# Designing a minibinder for a DUF465 domain-containing protein

The target is a DUF465 domain-containing protein from Acidobacteriota.

Target sequence: MIVAMIDANHISERLASLRLEMSDLRVANARYWSRKEHTALDKQASALRQQRLIEIKLELADMSKRCA

Starting binder sequence: NKKEKDVEGALSEEDIDIIKEFIEKNLEKFDEKALIALIGILGDFYIDAKKAGFERRAKRIKKLIKKLAKRLIKKRKEKKKKQ

Backbone model:
């Protein structure tokens, strides 16, 4: 449902989900950076995590538009 | 002007403008769960801005965190009065 009236609970749940995901991504990145050697697969996973962090910024912006 | 520090996911001034408007328009509508989540998210962005040396951005983010925290405290007091 794309109508703005699912605003309060949907916003709450989405924000909580984004916070948890952001925390998980940051922990995974910290573990990655703590290692001296990275496989190609590790490097790819790190790049995907950074892309996801960028997407989280965009999702916050999208929520602003939807709640207007 | 692309800086090395942008790689760490710091918010741009435009990102902060959008988030500020979002918060200000919806401040009274946010429940405690939303307020706690926003404070956490912005706290992480604040750390990123400070590490990147973006003092103006960090100051703006901190101001938003303070606004959310004040609202959270107010809502907790209102909940306590309802039993």
């Amino acid at each position: 449902m794309i109508v703005a009236m699912i605003d309060a609970n949907h916003i709450s749940e989405r924000l909580a989900s984004l916070r948890l995901e952001m925390s998980d991504l940051r922990v995974a990145n910290a573990r990655y950076w703590s290692r001296k050697e990275h496989t190609a697969l590790d490097k790819q996973a790190s790049a995907l995590r950074q892309q996801r962090l960028i997407e989280i910024k965009l999702e916050l912006a999208d929520m602003s538009k939807r709640c207007a | 002007n692309k800086k090395e520090k942008d790689v760490e996911g710091a918010l741009s001034e435009e990102d902060i403008d959008i988030i500020k408007e979002f918060i200000e328009k919806n401040l009274e509508k946010f429940d405690e769960k939303a307020l706690i989540a926003l404070i956490g998210i912005l706290g992480d962005f604040y750390i990123d801005a400070k590490k990147a040396g973006f003092e103006r951005r960090a100051k703006r983010i901190k101001k938003l965190i303070k606004k959310l925290a004040k609202r959270l405290i107010k809502k907790r007091k209102e909940k306590k009065k309802k039993q």

Every structure and binding change described here is a computed prediction, not a measurement.

## The binder's loops and neighbouring helices

Introduced into the starting design, our first baseline, A10->V produces essentially no change in predicted binding. The binder's A10 sits in a loop and hydrogen-bonds through its backbone to target K57, whereas valine only grazes that lysine. A larger side chain seems to offer little where the contact comes from the backbone, so A10 stays.

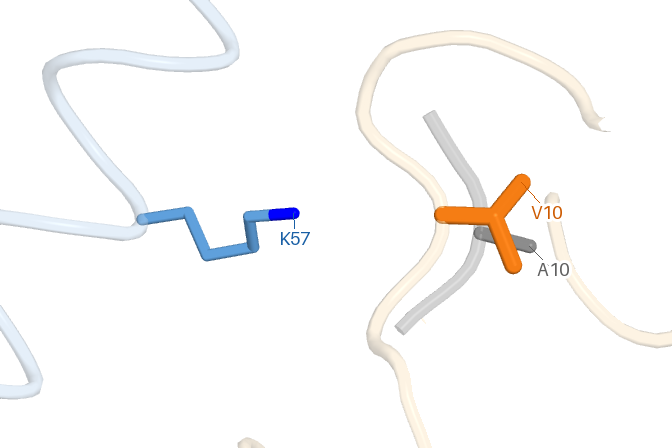
A10->V beside target K57, with the old side chain in gray, the new one in orange and the target in blue. These views use one predicted model apiece and draw its polar contacts as dashes; the description keeps to bonds found in a majority of the models.

Variant F22->V is predicted to lower affinity. On the binder's helix 2, F22 rests against target M63 and S64, and with valine there is no reliably modelled complex. The short, branched side chain probably cannot cover the surface that the ring does.

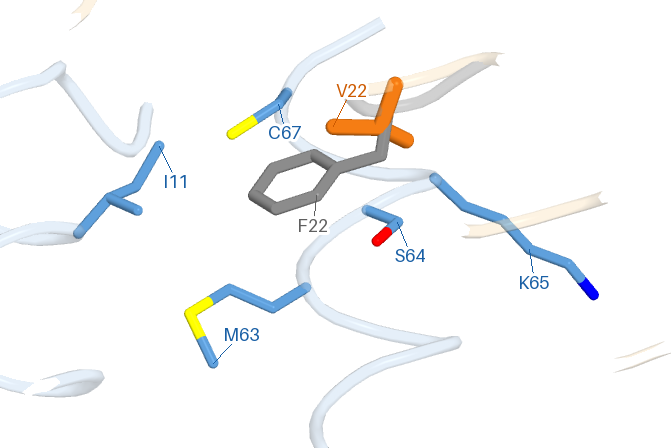
F22->V with target I11, M63, S64, K65 and C67.

When I36->M is applied, binding should persist about unchanged. Neither isoleucine nor methionine at this helix 3 position makes a lasting contact with the target, which may be why the swap matters so little. The baseline keeps I36.

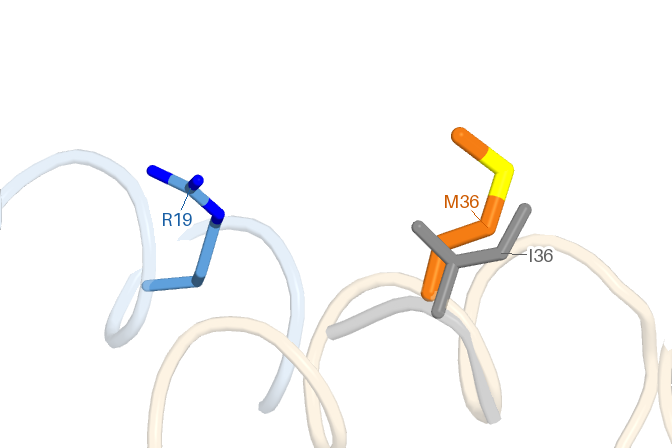
I36->M with target R19.

Introducing F30->Y is expected to lower binding. The binder's F30 lies in a loop and just brushes target I11, while the tyrosine variant cannot be placed on the target with confidence. The added hydroxyl may be awkward in nonpolar surroundings, but so light a contact does not explain the loss.

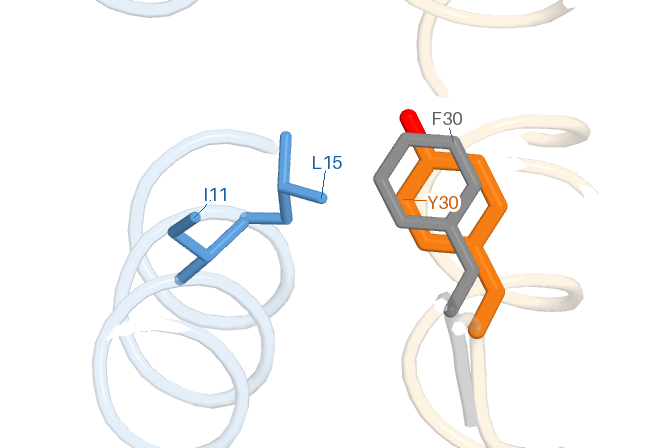
F30->Y with target I11 and L15.

## Around the target's R26 and K57

D44->M leaves the design a far stronger binder in the prediction. On helix 3, the binder's D44 lies against target M22 and forms a salt bridge with target R26. Methionine gives up that charge pair but stretches across target R19, M22, S23 and R26. Elsewhere, binder I18 meets target K65, and binder F22 leaves target M63.

Arginine has a greasy stem beneath its charged tip, and a flexible nonpolar side chain can lie along it. That broader fit probably outweighs the lost salt bridge. M44 joins the baseline.

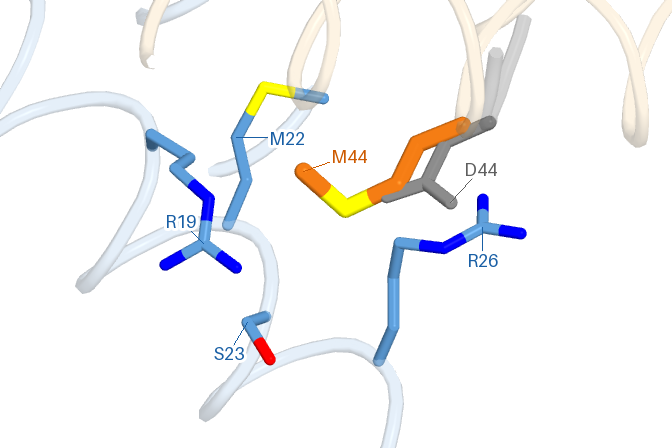
D44->M with target R19, M22, S23 and R26.

Introduced into this new baseline, D15->E produces no net change in computed binding. Either acid at this helix 2 position forms a salt bridge with target K57, and the longer glutamate also leans against it. Binder F22 regains target M63 as binder I18 loses target K65. These shifts appear to balance, and D15 stays.

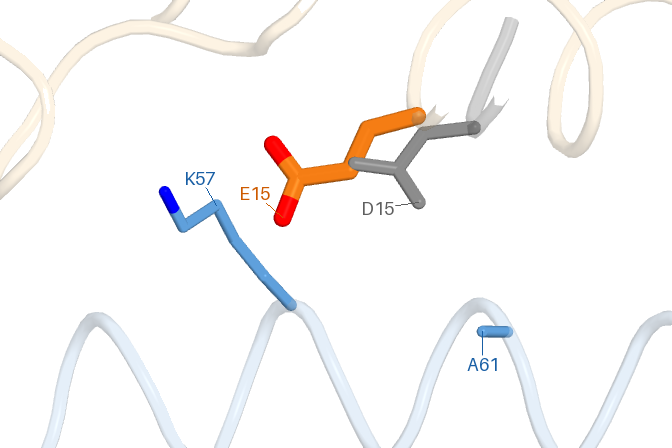
D15->E with target K57 and A61.

## Helix 3 against the target's S12 and L15

Variant L38->N is predicted to lower affinity sharply. The binder's L38 presses against target L15, a typical hydrophobic pairing, and with asparagine no convincing bound arrangement emerges. Asparagine is not much smaller than leucine, so the likely trouble is its polar amide, which is costly to bury without hydrogen-bond partners.

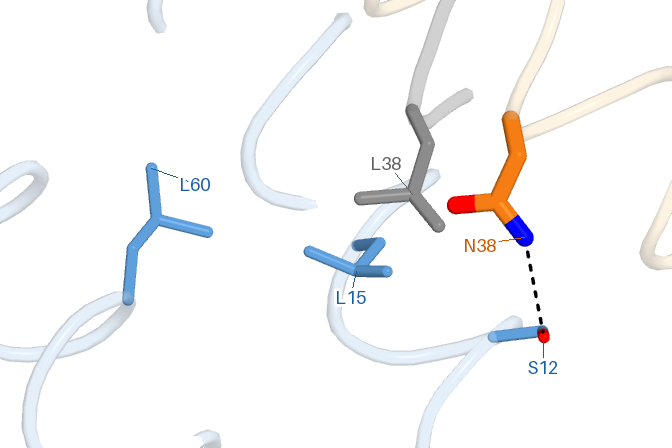
L38->N with target S12, L15 and L60.

When A34->I is applied, binding should strengthen. Both the old and new binder residues touch target S12. Elsewhere, binder F22 reaches target A68, while binder D15 loses its salt bridge to target K57, binder D31 its hydrogen bond to target S12, and binder K33 its contact with target A16. The bulkier isoleucine may fill the local space better, though the contacts alone do not account for the gain. I34 is carried forward with M44.

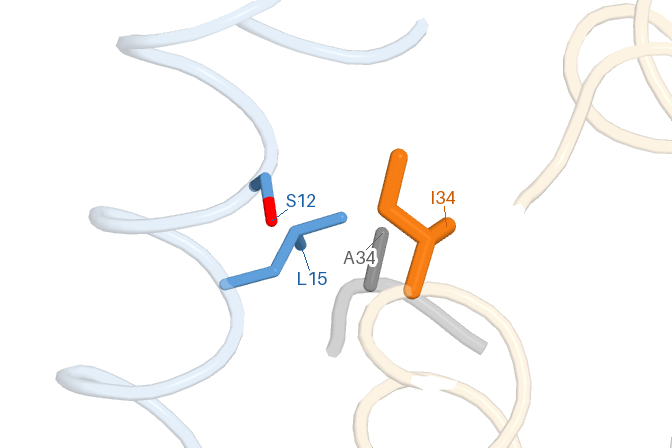
A34->I with target S12 and L15.

## Helix 3 against the target's M22, R26 and K57

Introducing F45->E is expected to lower binding greatly. The ring of binder F45 sits among target M22, K57 and L60. Glutamate keeps only the lysine, now with a salt bridge, and the backbone of binder G9 gains a hydrogen bond to that same residue. These polar links apparently cannot repay the loss of hydrophobic contact.

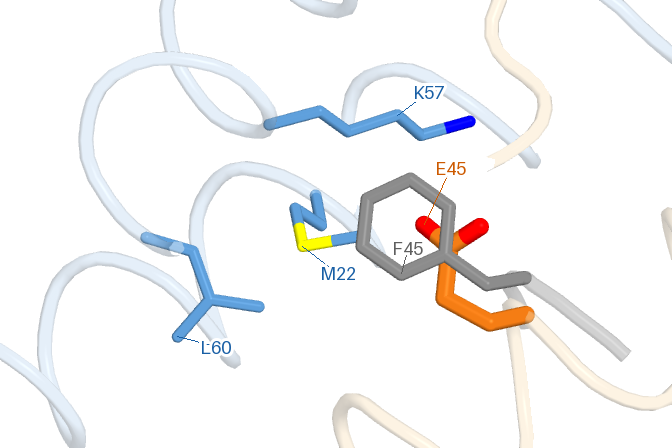
F45->E with target M22, K57 and L60.

F45->L leaves the design a weaker binder as modelled. Leucine still touches target M22 and K57 but misses L60. The backbone hydrogen bond to target K57 passes from binder A10 to G9, binder D48 pairs with that lysine, and binder D15 meets target A61. The loss is milder than with glutamate, suggesting that nonpolar character helps but the ring's size or shape matters too. F45 stays.

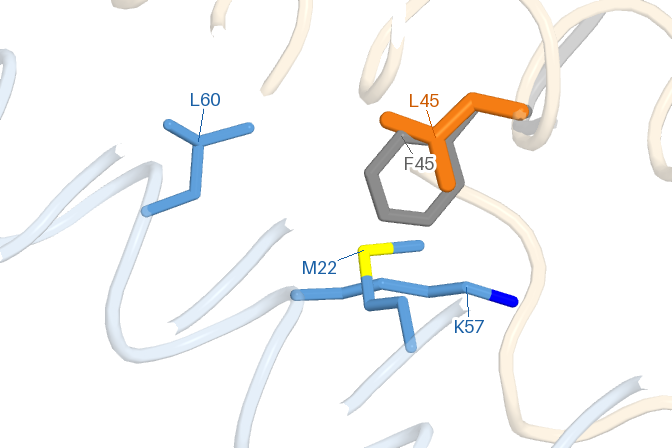
F45->L with target M22, K57 and L60.

Introduced into the baseline, I47->E produces no appreciable change in predicted binding. The binder's I47 only skims target R26, whereas glutamate forms a salt bridge with it. Charged groups must shed some water to pair up, a cost that may cancel the benefit here. The swap is not kept.

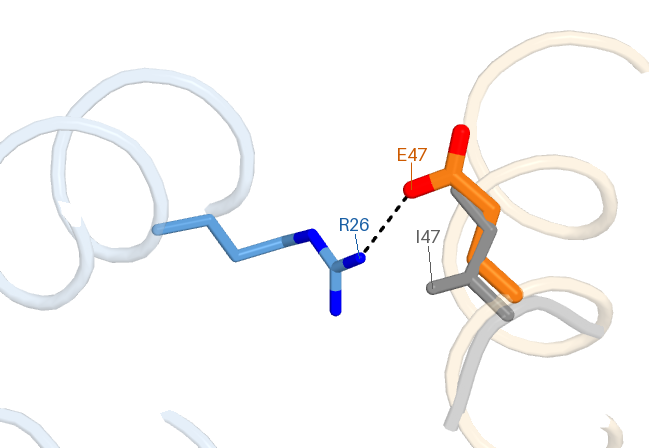
I47->E with target R26.

## Helix 1 and the target's Q50

Variant K5->A is predicted to enhance affinity. The binder's K5 has no stable contact with the target, but A5 makes a backbone hydrogen bond to target Q50. Along the same helix, binder K2 settles against target W33 and binder E8 against target I54. Removing a long, charged side chain plausibly lets helix 1 approach more closely, so that its neighbours can engage. A5 joins I34 and M44 in the baseline.

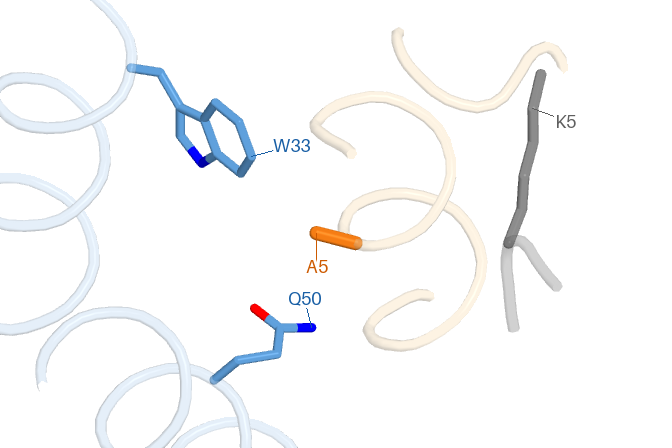
K5->A with target W33 and Q50, the old binder laid onto the new pose.

## The aromatic contacts and their surroundings

When F22->A is applied, binding should weaken severely. In the current baseline, binder F22 spans target S64, C67 and A68. With only a methyl group in its place, the binder has no dependable position on the target. As with valine, the likely cause is the loss of the ring's broad surface.

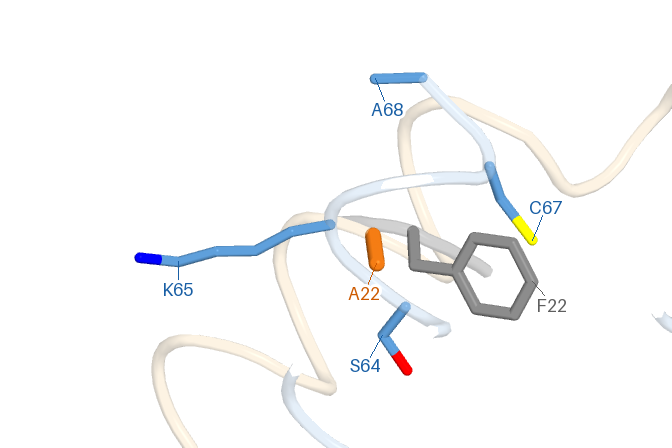
F22->A with target S64, K65, C67 and A68.

Introducing K25->W is expected to lower binding by a wide margin. The binder's K25, on helix 2, makes only glancing contact with target A68, and the tryptophan variant yields no trustworthy complex. The large, rigid ring might crowd this edge of the interface, but the contacts do not establish a cause.

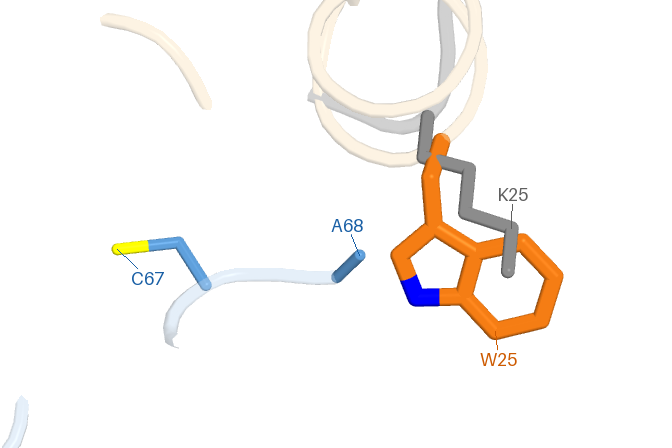
K25->W with target C67 and A68.

F22->H leaves the design a far weaker binder in the prediction. The contacts of binder F22 with target S64, C67 and A68 give way to an uncertain placement. Histidine is aromatic too, but smaller and more polar. Together with valine and alanine, it suggests that this position needs both size and hydrophobicity.

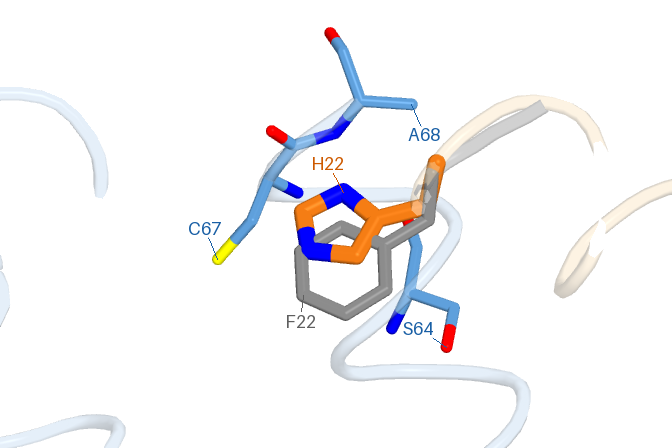
F22->H with target S64, C67 and A68, the variant laid onto the earlier design's pose.

Introduced into the baseline, F45->R produces a large loss in computed binding. Binder F45 lies against target M22 and K57, and the arginine variant finds no well-defined way to dock. A positive charge probably suits neither the nonpolar methionine nor the like-charged lysine. Charges of both signs fare poorly here, and F45 remains.

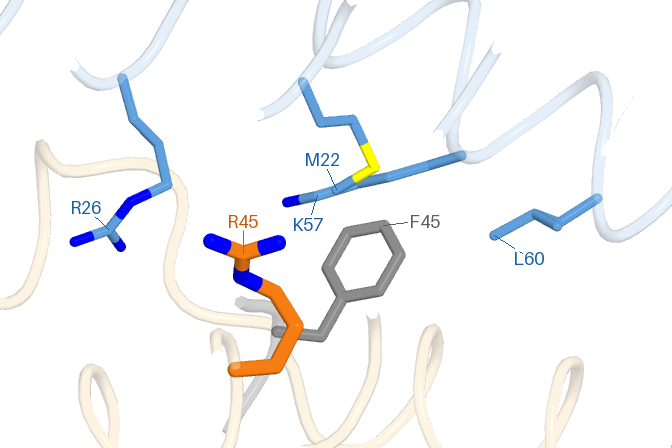
F45->R with target M22, R26, K57 and L60.

## Helix 2 and the loop that follows it

Variant D31->N is predicted to preserve affinity. The binder's loop residue D31 sits just within reach of target S12, and asparagine lightly touches both A8 and S12 of the target. The swap keeps the shape while removing the charge, so the charge appears dispensable. The baseline keeps D31.

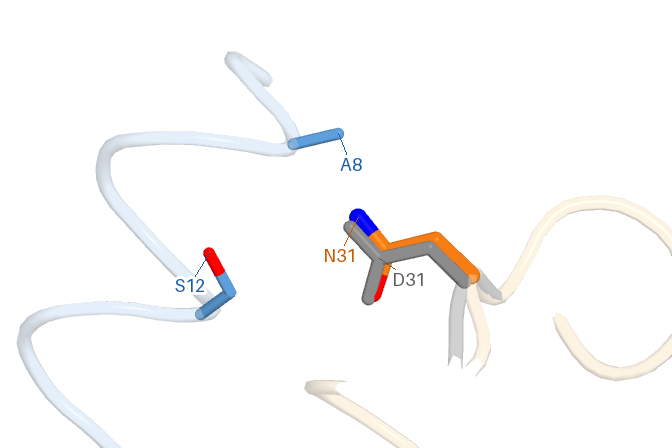
D31->N with target A8 and S12.

When D31->Q is applied, binding should weaken greatly. Like aspartate, glutamine grazes target S12, and it also brushes target N9. The larger changes are distant: binder K2, A5 and E8 lose their respective contacts with target W33, Q50 and I54, while binder D15 pairs with target K57 and binder K25 rests on target A68.

Since asparagine is tolerated, extra length is a likelier cause than lost charge. It may shift the binder enough to loosen helix 1, though the local contacts do not show how.

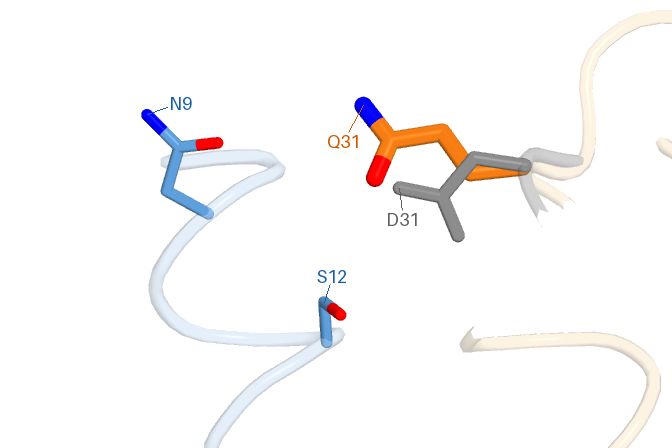
D31->Q with target N9 and S12.

Introducing I18->L is expected to leave binding intact. On helix 2, binder I18 contacts target S64 and K65, while leucine contacts target A61 and K65. Binder E21 also reaches target A68, and binder I34 loses touch with target L15. This surface seems to accept either branching pattern, and I18 stays.

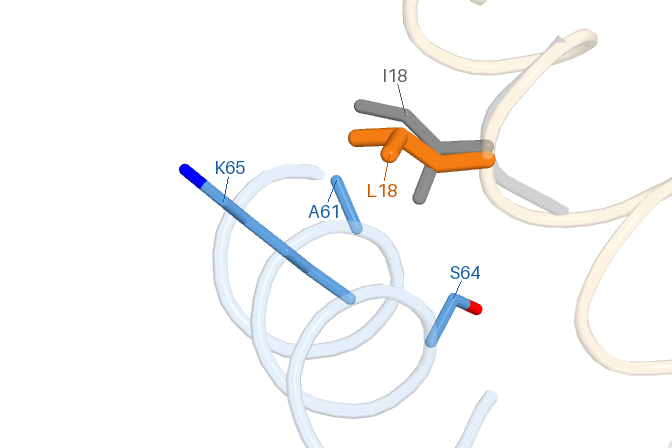
I18->L with target A61, S64 and K65.

## The interface as a whole

The best design carries K5->A, A34->I and D44->M. It is predicted to bind far better than the start, with a confidently modelled interface.

Final binder sequence: NKKEADVEGALSEEDIDIIKEFIEKNLEKFDEKILIALIGILGMFYIDAKKAGFERRAKRIKKLIKKLAKRLIKKRKEKKKKQ

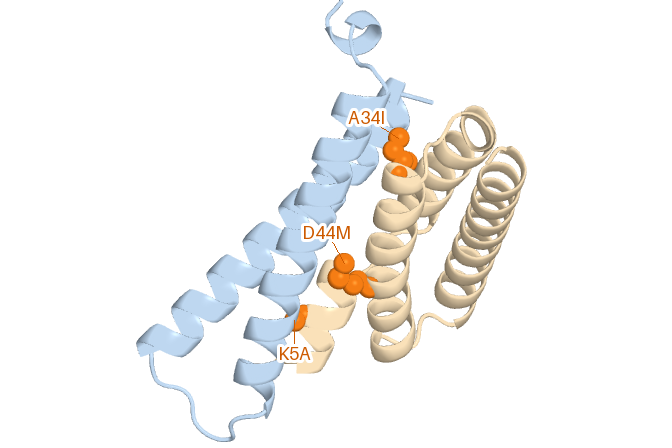
The final complex, with the target in pale blue, the binder in pale orange and the side chains changed by K5->A, A34->I and D44->M as orange spheres.

The predictions favor a binder with a continuous nonpolar face on helix 3. Binder I34, A37 and L38 gather around target L15, binder I41 and M44 cover target R19 and M22, and binder F45 spans target M22 and K57. Binder position 34 does better with isoleucine than alanine, and 44 much better with a long, flexible nonpolar side chain than a short acid. At binder position 45, and at 22 on helix 2, the large hydrophobic ring of phenylalanine beats every replacement tried.

Around this core, the predictions favor a small residue at binder position 5, with helix 1 lying along target W33, Q50 and I54. The best design also has backbone hydrogen bonds from binder E8 and A10 to target K57, and a salt bridge from binder D48 to target R26. Binder positions 10, 15, 18, 36 and 47 tolerate the swaps tried without gaining from them.

The changes to avoid in the binder, by these predictions, are smaller or more polar side chains at 22 and 45, a polar amide at 38, tyrosine at 30, tryptophan at 25 and glutamine at 31. Although the target presents arginines and lysines, its modelled binding benefits more from well-fitted nonpolar contact beside them than from added salt bridges.